Shaping a nanobody against a helical site on a Thiothrix protein

How does a binder grip a surface where exposed hydrophobic side chains lie beside charges of both signs? It has to cover the greasy parts without stranding the charged ones away from water or a partner. That is the problem posed by the helices and connecting loop of this target, the DnaK suppressor protein-like N-terminal domain-containing protein from Thiothrix.

Target sequence: MNNQTRQPATRAELEALETELVKREQKLVADLQGTHDKDLEEQAIERQTDEVWDALLIQTRNELAEVRAALLRLQ

Starting nanobody: QLQLVESGGGLVQAGGSLRLSCTASGSYENIGWFRQGPGKEREFVAVILVDVDFTYYVDSVKGRFTISRDNAKNTLYLQMNSLKSEDTAVYYCAAKDPDDSSRIYWGKGTRVTVSS

Here is the predicted structure of the unmutated complex.
Amino acid sequence: MNNQTRQPATRAELEALETELVKREQKLVADLQGTHDKDLEEQAIERQTDEVWDALLIQTRNELAEVRAALLRLQ
Amino acid sequence: QLQLVESGGGLVQAGGSLRLSCTASGSYENIGWFRQGPGKEREFVAVILVDVDFTYYVDSVKGRFTISRDNAKNTLYLQMNSLKSEDTAVYYCAAKDPDDSSRIYWGKGTRVTVSS
């Protein structure tokens, strides 16, 4: 289903989105954990990439909270 | 060692469009675009997280830029529409190594100049 319409999202669409956001959160956490081997990567550009991933994780968690709140409102 | 080669940069008038390409020499996990404008720090533009089929854009380009891939050609694209002078920058392709989660590979960049 195309989520570009202005109609409210259905329960099924929100549940699918919640599942996708959980997978995304897990992926981002795993990516950030890999950076603890940074003795090979003391360059400033790798630090820049970690900052982006941190911001993405925060945004993903915020979006997940919004989806979960929307699911509660449909009860 | 993963190599990334960008192309498609150039001079374009404000309101115009450009399509950047980045061809990868091997496998990658995450792949995306950063840019560095004159006198500015490098900033994130867009990324694809391949494993979870997710794309993400910095707010300033949402609705104007589209990131995509052609898996058969191992090529990443950035379609840039409604270009503004503040989009002037060197655009860099970057990819995460699937075998070394701490390593990021960068291309040499392609220059985009947006004139008013």

All structures and binding effects here are computed predictions, not laboratory measurements. Numbering runs sequentially along each chain and follows no antibody scheme. Each variant is made from, and compared with, the best design so far, called the template.

Binder Ser102, in the third binding loop, only grazes target Gly34 and Thr35. Is binding lost with S102K?

No, predicted binding is gained. Lys102 lies against Thr35 and hydrogen bonds to it, so the longer side chain probably engages a loop that serine can hardly reach. This variant becomes the template.

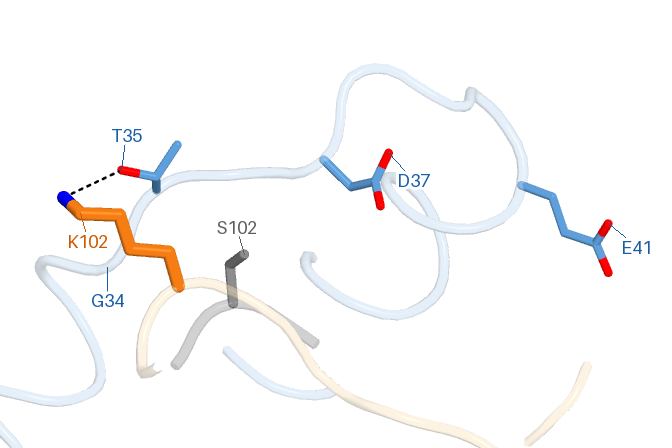
S102K near target Gly34, Thr35, Asp37 and Glu41, with the old side chain gray, the new one orange and target residues blue. The close-ups each come from a single predicted structure, whose polar contacts are dashed; only those that persist from model to model count as bonds in the text.

Binder Asp51 rests on target Lys27 in a salt bridge, and binder Tyr56 covers target Val52 and Leu56. Does D51E+Y56F bring about stronger binding than the template's?

Yes, stronger binding is predicted, and both mutations are kept. Glu51 retains the salt bridge, Phe56 adds target Trp53 to its partners, and binder Lys102 now engages target His36. A ring without a hydroxyl may suit this hydrophobic patch better, though this pair alone cannot apportion the credit.

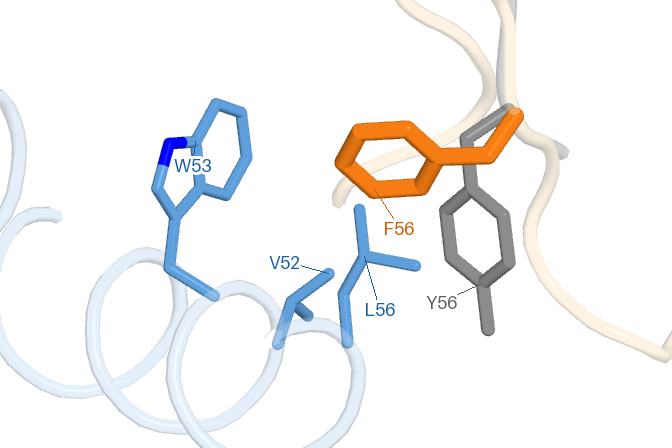
Y56F beside target Val52, Trp53 and Leu56.

Binder Phe54 lies against target Arg24 and Leu56, while binder Lys102 touches target His36 and makes a backbone hydrogen bond to it. Which way does affinity move with F54L+K102Q?

Sharply downward, in the prediction. No reliable bound arrangement emerges, so there are no new contacts to interpret, and neither mutation can be singled out.

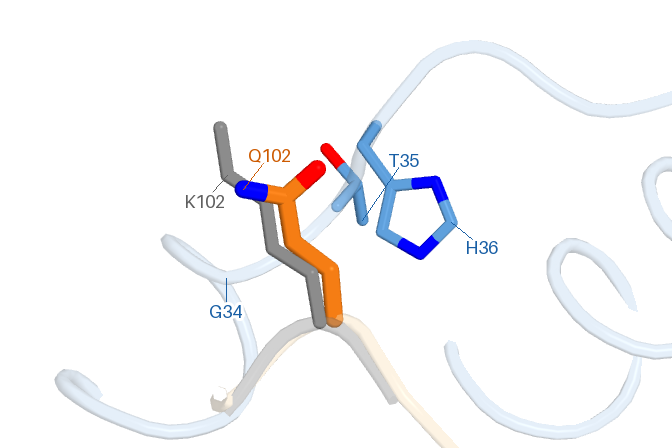
K102Q, laid onto the template's pose, near target Gly34, Thr35 and His36.

The binder's Phe54 and Phe56 together cover target Arg24, Val52, Trp53 and Leu56. What is the expected outcome of F54L+F56D?

Binding is likely to be badly impaired, and the nanobody cannot be placed with confidence. Removing both rings and bringing a carboxylate to a hydrophobic surface is a plausible cause.

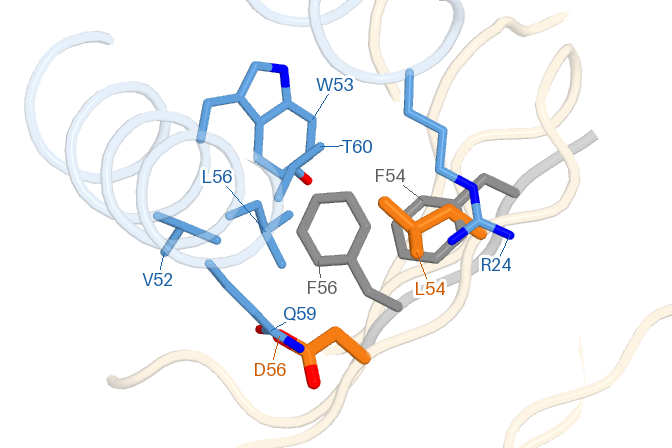
F54L+F56D with target Arg24, Val52, Trp53 and Leu56.

Binder Leu49 leans on target Trp53, near where binder Phe54 meets target Arg24 and Leu56. Does L49I+F54K improve recognition of the target?

No, predicted recognition worsens greatly, and the complex is left uncertain. Lysine could be repelled by Arg24, and isoleucine's different branching could fit Trp53 poorly, but the two effects are not separated here.

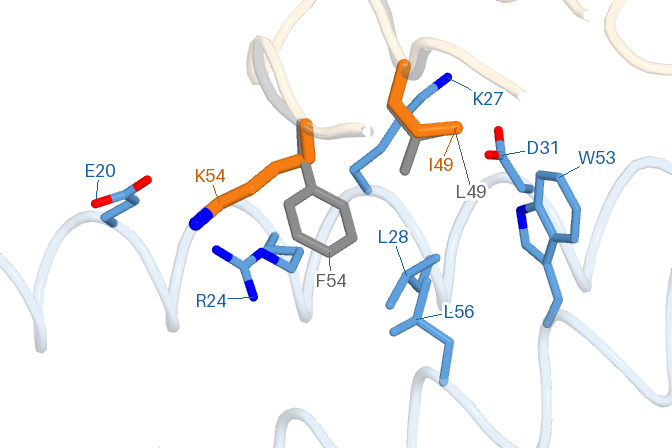
L49I+F54K, laid onto the template's pose, with target Arg24, Lys27, Trp53 and Leu56.

Binder Asn30 hydrogen bonds to both Lys27 and Asp31 of the target. Does N30E impair binding?

Yes, modelled binding is impaired. Glu30 forms a salt bridge with Lys27 but also brings its negative charge close to Asp31. A neutral amide, which both donates and accepts hydrogen bonds, probably serves these opposite charges better.

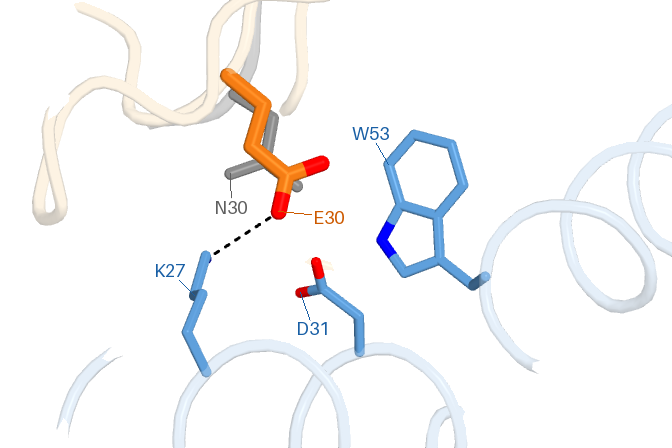
N30E beside target Lys27, Asp31 and Trp53.

Binder Lys96 forms a salt bridge with target Asp31. Is binding lost with K96Q?

Yes, predicted binding declines steeply, with no dependable pose. The lost positive charge may have been offsetting the closeness of target Asp31 to binder Glu29, or supporting the binder's own loop.

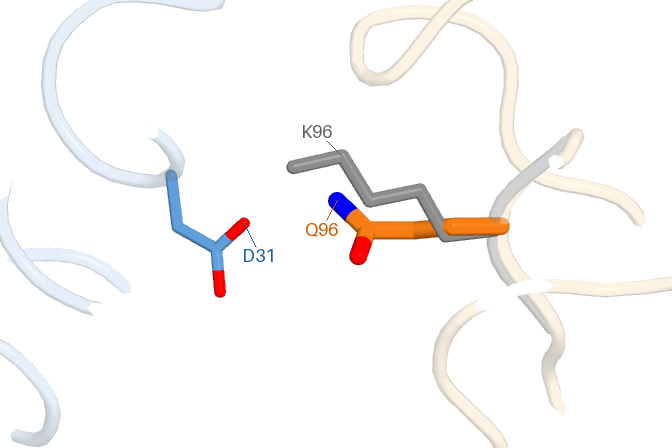
K96Q, laid onto the template's pose, with target Asp31.

Binder Phe56 touches target Val52, Trp53 and Leu56, and binder Lys102 holds target His36. Does F56Y+K102R bind more strongly than the template?

No, computed binding weakens. Tyr56 loses touch with Trp53, and Arg102 rests on target Thr35 in place of His36. On this evidence alone, either change could be responsible.

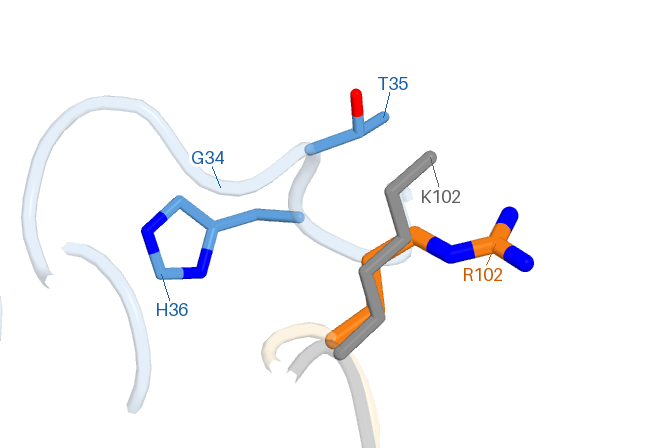
K102R, from the paired variant, near target Gly34, Thr35 and His36.

Which way does affinity move with K102R alone, replacing only the binder lysine that meets target His36?

Nowhere; the prediction stays about where it was. Arg102 again settles on target Thr35, so this loop seems to accept either long, positive side chain. That points to F56Y as the cost in the preceding pair. The template keeps Lys102.

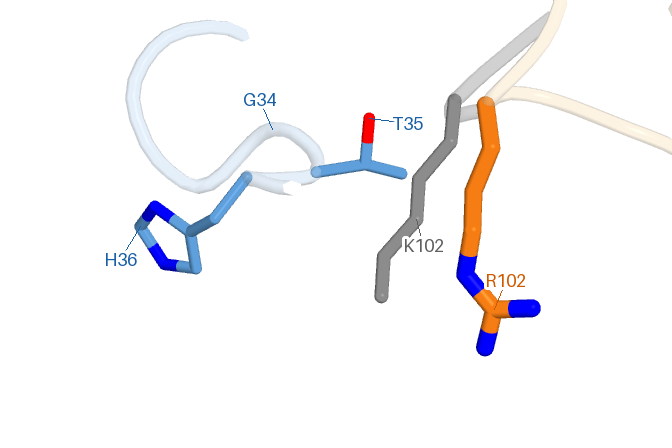
K102R alone near target Gly34, Thr35 and His36.

What is expected of N30H, which replaces the binder amide linking target Lys27 and Asp31?

Binding is likely to be far poorer than the template's, and no trustworthy complex is obtained. Histidine can also form hydrogen bonds, but its bulkier ring may not present them where this pair needs them.

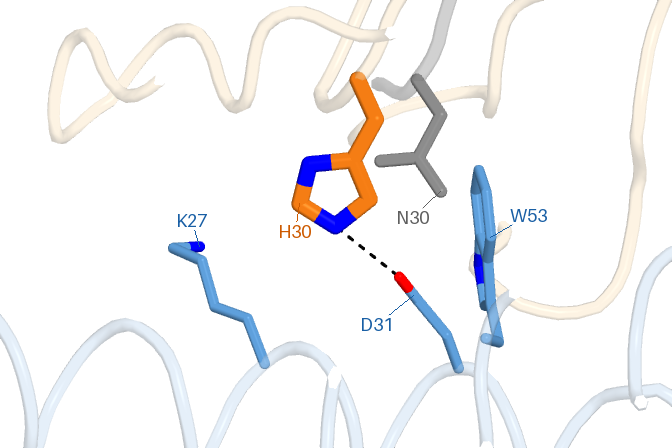
N30H with target Lys27, Asp31 and Trp53.

Does L49V, which shortens the binder leucine resting on target Trp53, improve recognition?

No, modelled recognition is much worse, and the binding position is unresolved. Valine is still hydrophobic, which suggests that reach and shape matter at this position.

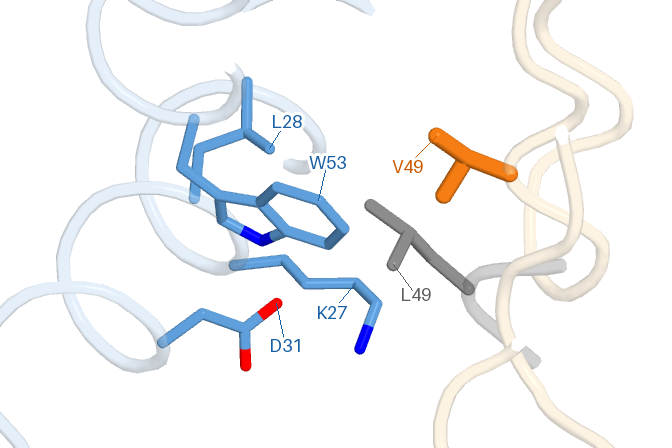
L49V near target Lys27, Leu28, Asp31 and Trp53.

Binder Phe56 spans target Val52, Trp53 and Leu56. Does enlarging it with F56W impair binding?

Yes, binding is predicted to suffer. Trp56 keeps Leu56 but trades the other partners for target Gln59. Further away, binder Asn30 loses its hydrogen bond to target Lys27, and binder Lys96 its salt bridge to target Asp31. The larger ring seems to fit the patch poorly and unsettle the wider interface.

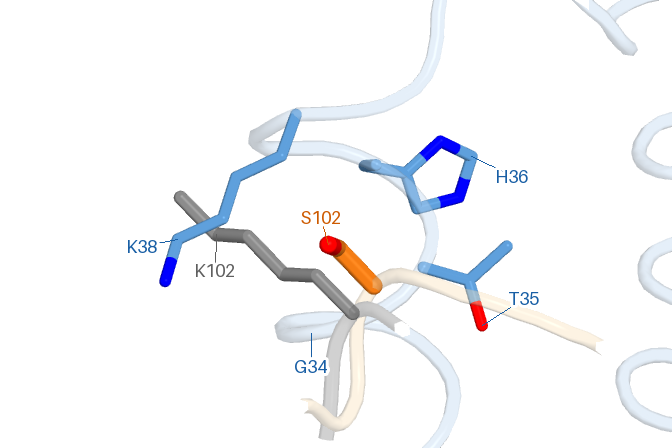
F56W with target Val52, Trp53, Leu56 and Gln59.

Is binding lost with F56Y+K102S, which alters the binder's ring on the target Trp53 patch and its lysine at target His36?

Yes, computed binding declines. Tyr56 touches only target Leu56, and Ser102 meets target Lys38 in place of His36. Tyrosine again misses Trp53 and may account for the decline, so the cost of serine is unclear.

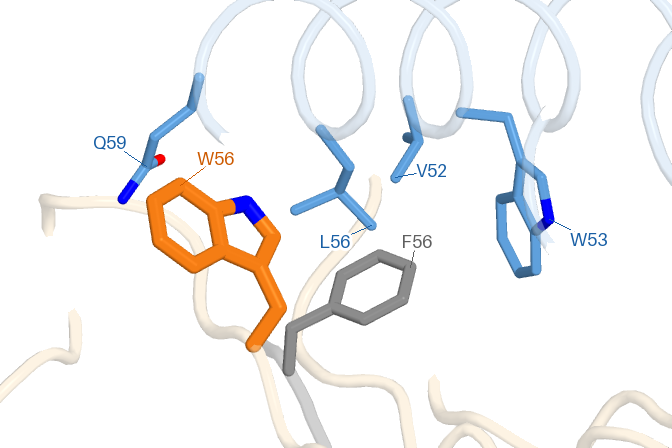
K102S near target Gly34, Thr35, His36 and Lys38.

Binder Ile104, in the third binding loop, makes no consistent contact with the target. Does I104W bring about stronger binding?

Yes, stronger binding results in the model, and the mutation joins the template. Trp104 itself only brushes target Ile45, but binder Phe34 now meets target Ile45 and Thr49, and binder Arg42 also reaches Ile45. The benefit may therefore be indirect, with the large ring helping to seat its neighbors. It comes despite the loss of the salt bridge between binder Lys96 and target Asp31, so that bridge is not always required.

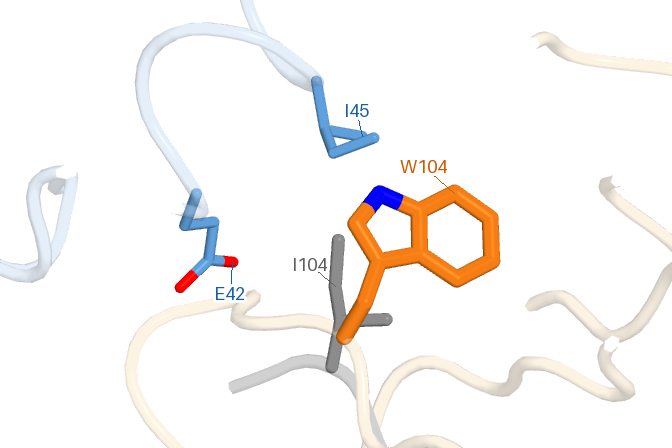
I104W beside target Glu42 and Ile45.

In this template, binder Phe54 rests on target Arg24, and binder Ser101 has no regular partner. Which way does affinity move with F54Y+S101T?

Predicted affinity stays roughly put, and neither mutation is kept. Tyr54 touches target Arg24 and Leu56, while Thr101 remains unengaged. Position 54 appears to tolerate a hydroxyl when the ring is preserved.

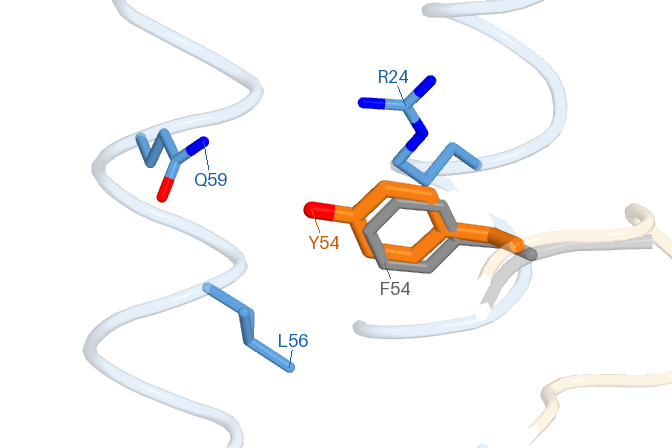
F54Y with target Arg24, Leu56 and Gln59.

Binder Glu29 forms a salt bridge with target Lys27 but sits near the like charge of target Asp31, and binder Asn30 hydrogen bonds to both. What is the expected outcome of E29W+N30Y?

Binding is likely to be severely impaired. The nanobody shifts, placing Trp29 on target Arg24 and Tyr30 on target Leu28 and Trp53, while binder Leu49 comes away from Lys27 and Trp53. The new rings probably displace a well-matched arrangement that their own contacts cannot replace.

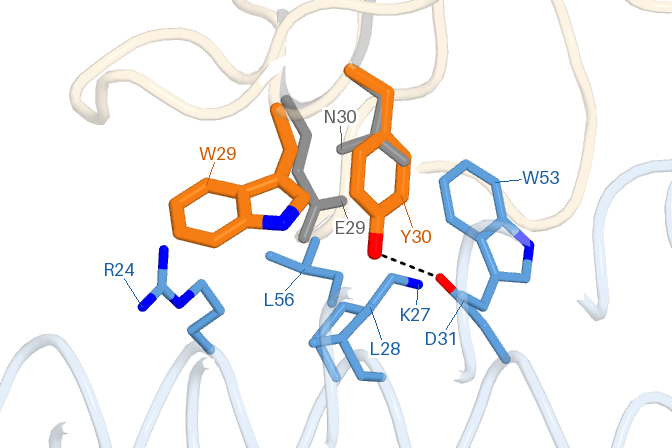
E29W+N30Y, with the old binder laid onto the new pose, near target Arg24, Lys27, Leu28, Asp31 and Trp53.

Binder Glu29 sits by target Lys27 and Asp31, whereas binder Asp97 has no lasting target contact. Does E29T+D97G improve recognition?

Yes, predicted recognition improves, and both mutations enter the template. Thr29 only skims Lys27 and Gly97 makes no steady contact, but binder Asp100 and Lys102 now form backbone-to-backbone hydrogen bonds with target Thr35. Less repulsion near Asp31 could help, as could a glycine that lets the loop settle differently; their shares are unknown.

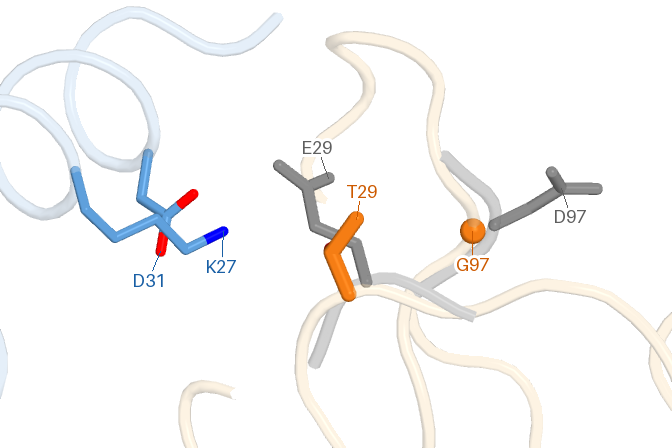
E29T+D97G with target Lys27 and Asp31.

Binder Asn30 still links target Lys27 and Asp31, and binder Ser101 now lightly touches target Thr35. Does N30G+S101R impair binding?

Yes, modelled binding is heavily impaired. Gly30 holds nothing on the target, and Arg101 gains a salt bridge to Asp31 while approaching the positive Lys27. The backbone bonds to Thr35 also disappear. Losing the amide is a likely contributor, given the other replacements of Asn30, though the arginine may also pull its loop out of place.

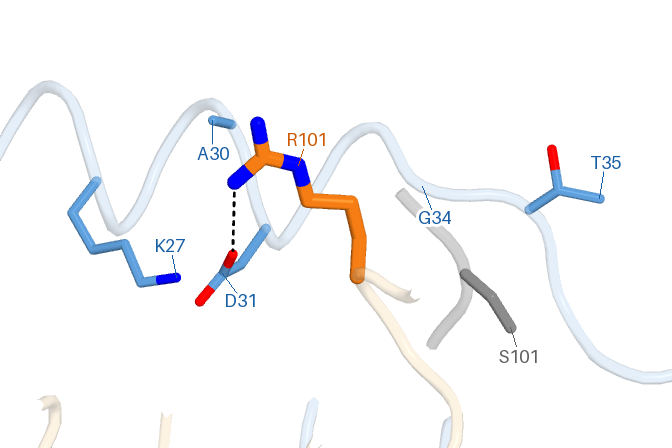
S101R near target Lys27, Ala30, Asp31 and Thr35.

Is binding lost with F54L alone, which removes the binder ring lying across target Arg24 and Leu56?

Yes, predicted binding declines. Leu54 reaches the same partners, but binder Phe56 loses target Trp53, suggesting that a flat ring at 54 helps position its neighbor. The drop is smaller than for the pairs containing F54L, so K102Q and F56D may have carried costs of their own, although the template has since changed.

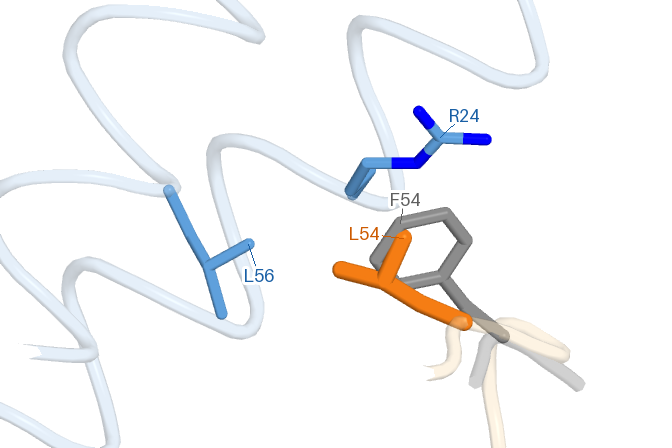
F54L beside target Arg24 and Leu56.

Which design comes out best overall? It carries E29T+D51E+Y56F+D97G+S102K+I104W and is predicted to bind far better than the starting nanobody.

Final sequence: QLQLVESGGGLVQAGGSLRLSCTASGSYTNIGWFRQGPGKEREFVAVILVEVDFTFYVDSVKGRFTISRDNAKNTLYLQMNSLKSEDTAVYYCAAKGPDDSKRWYWGKGTRVTVSS

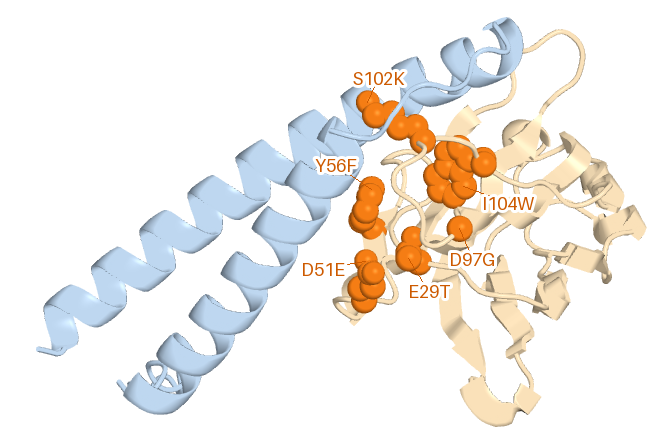
The whole final complex, with the target pale blue, the binder pale orange and side chains that differ from the start as orange spheres.

What does this target want from a binder?

Around target Val52, Trp53 and Leu56, the predictions favor closely fitted hydrophobic side chains on the binder: leucine at 49, phenylalanine or probably tyrosine at 54, and phenylalanine at 56. They also favor tryptophan at 104, which rests on Trp53 in the final model, while binder Phe34 and Trp106 cover target Ile45.

At target Lys27 and Asp31, they favor the small, neutral amide of binder Asn30, with binder Glu51 pairing with Lys27. Binder Lys96 is worth retaining even though its salt bridge does not persist, and binder Thr29 and Gly97 are favored as a pair.

Along the target's loop, they favor backbone pairing with Thr35 and a long, positive side chain at binder position 102. In the final model, Lys102 lies along that loop and forms a salt bridge with target Asp50, while binder Arg103 pairs with target Asp37.

The predictions argue against replacing binder Asn30, shortening Leu49, removing the ring at 54, neutralizing Lys96, or adding a hydroxyl, bulk or probably charge at 56. They also caution against a new salt bridge to either target Lys27 or Asp31 that brings the same charge close to the other.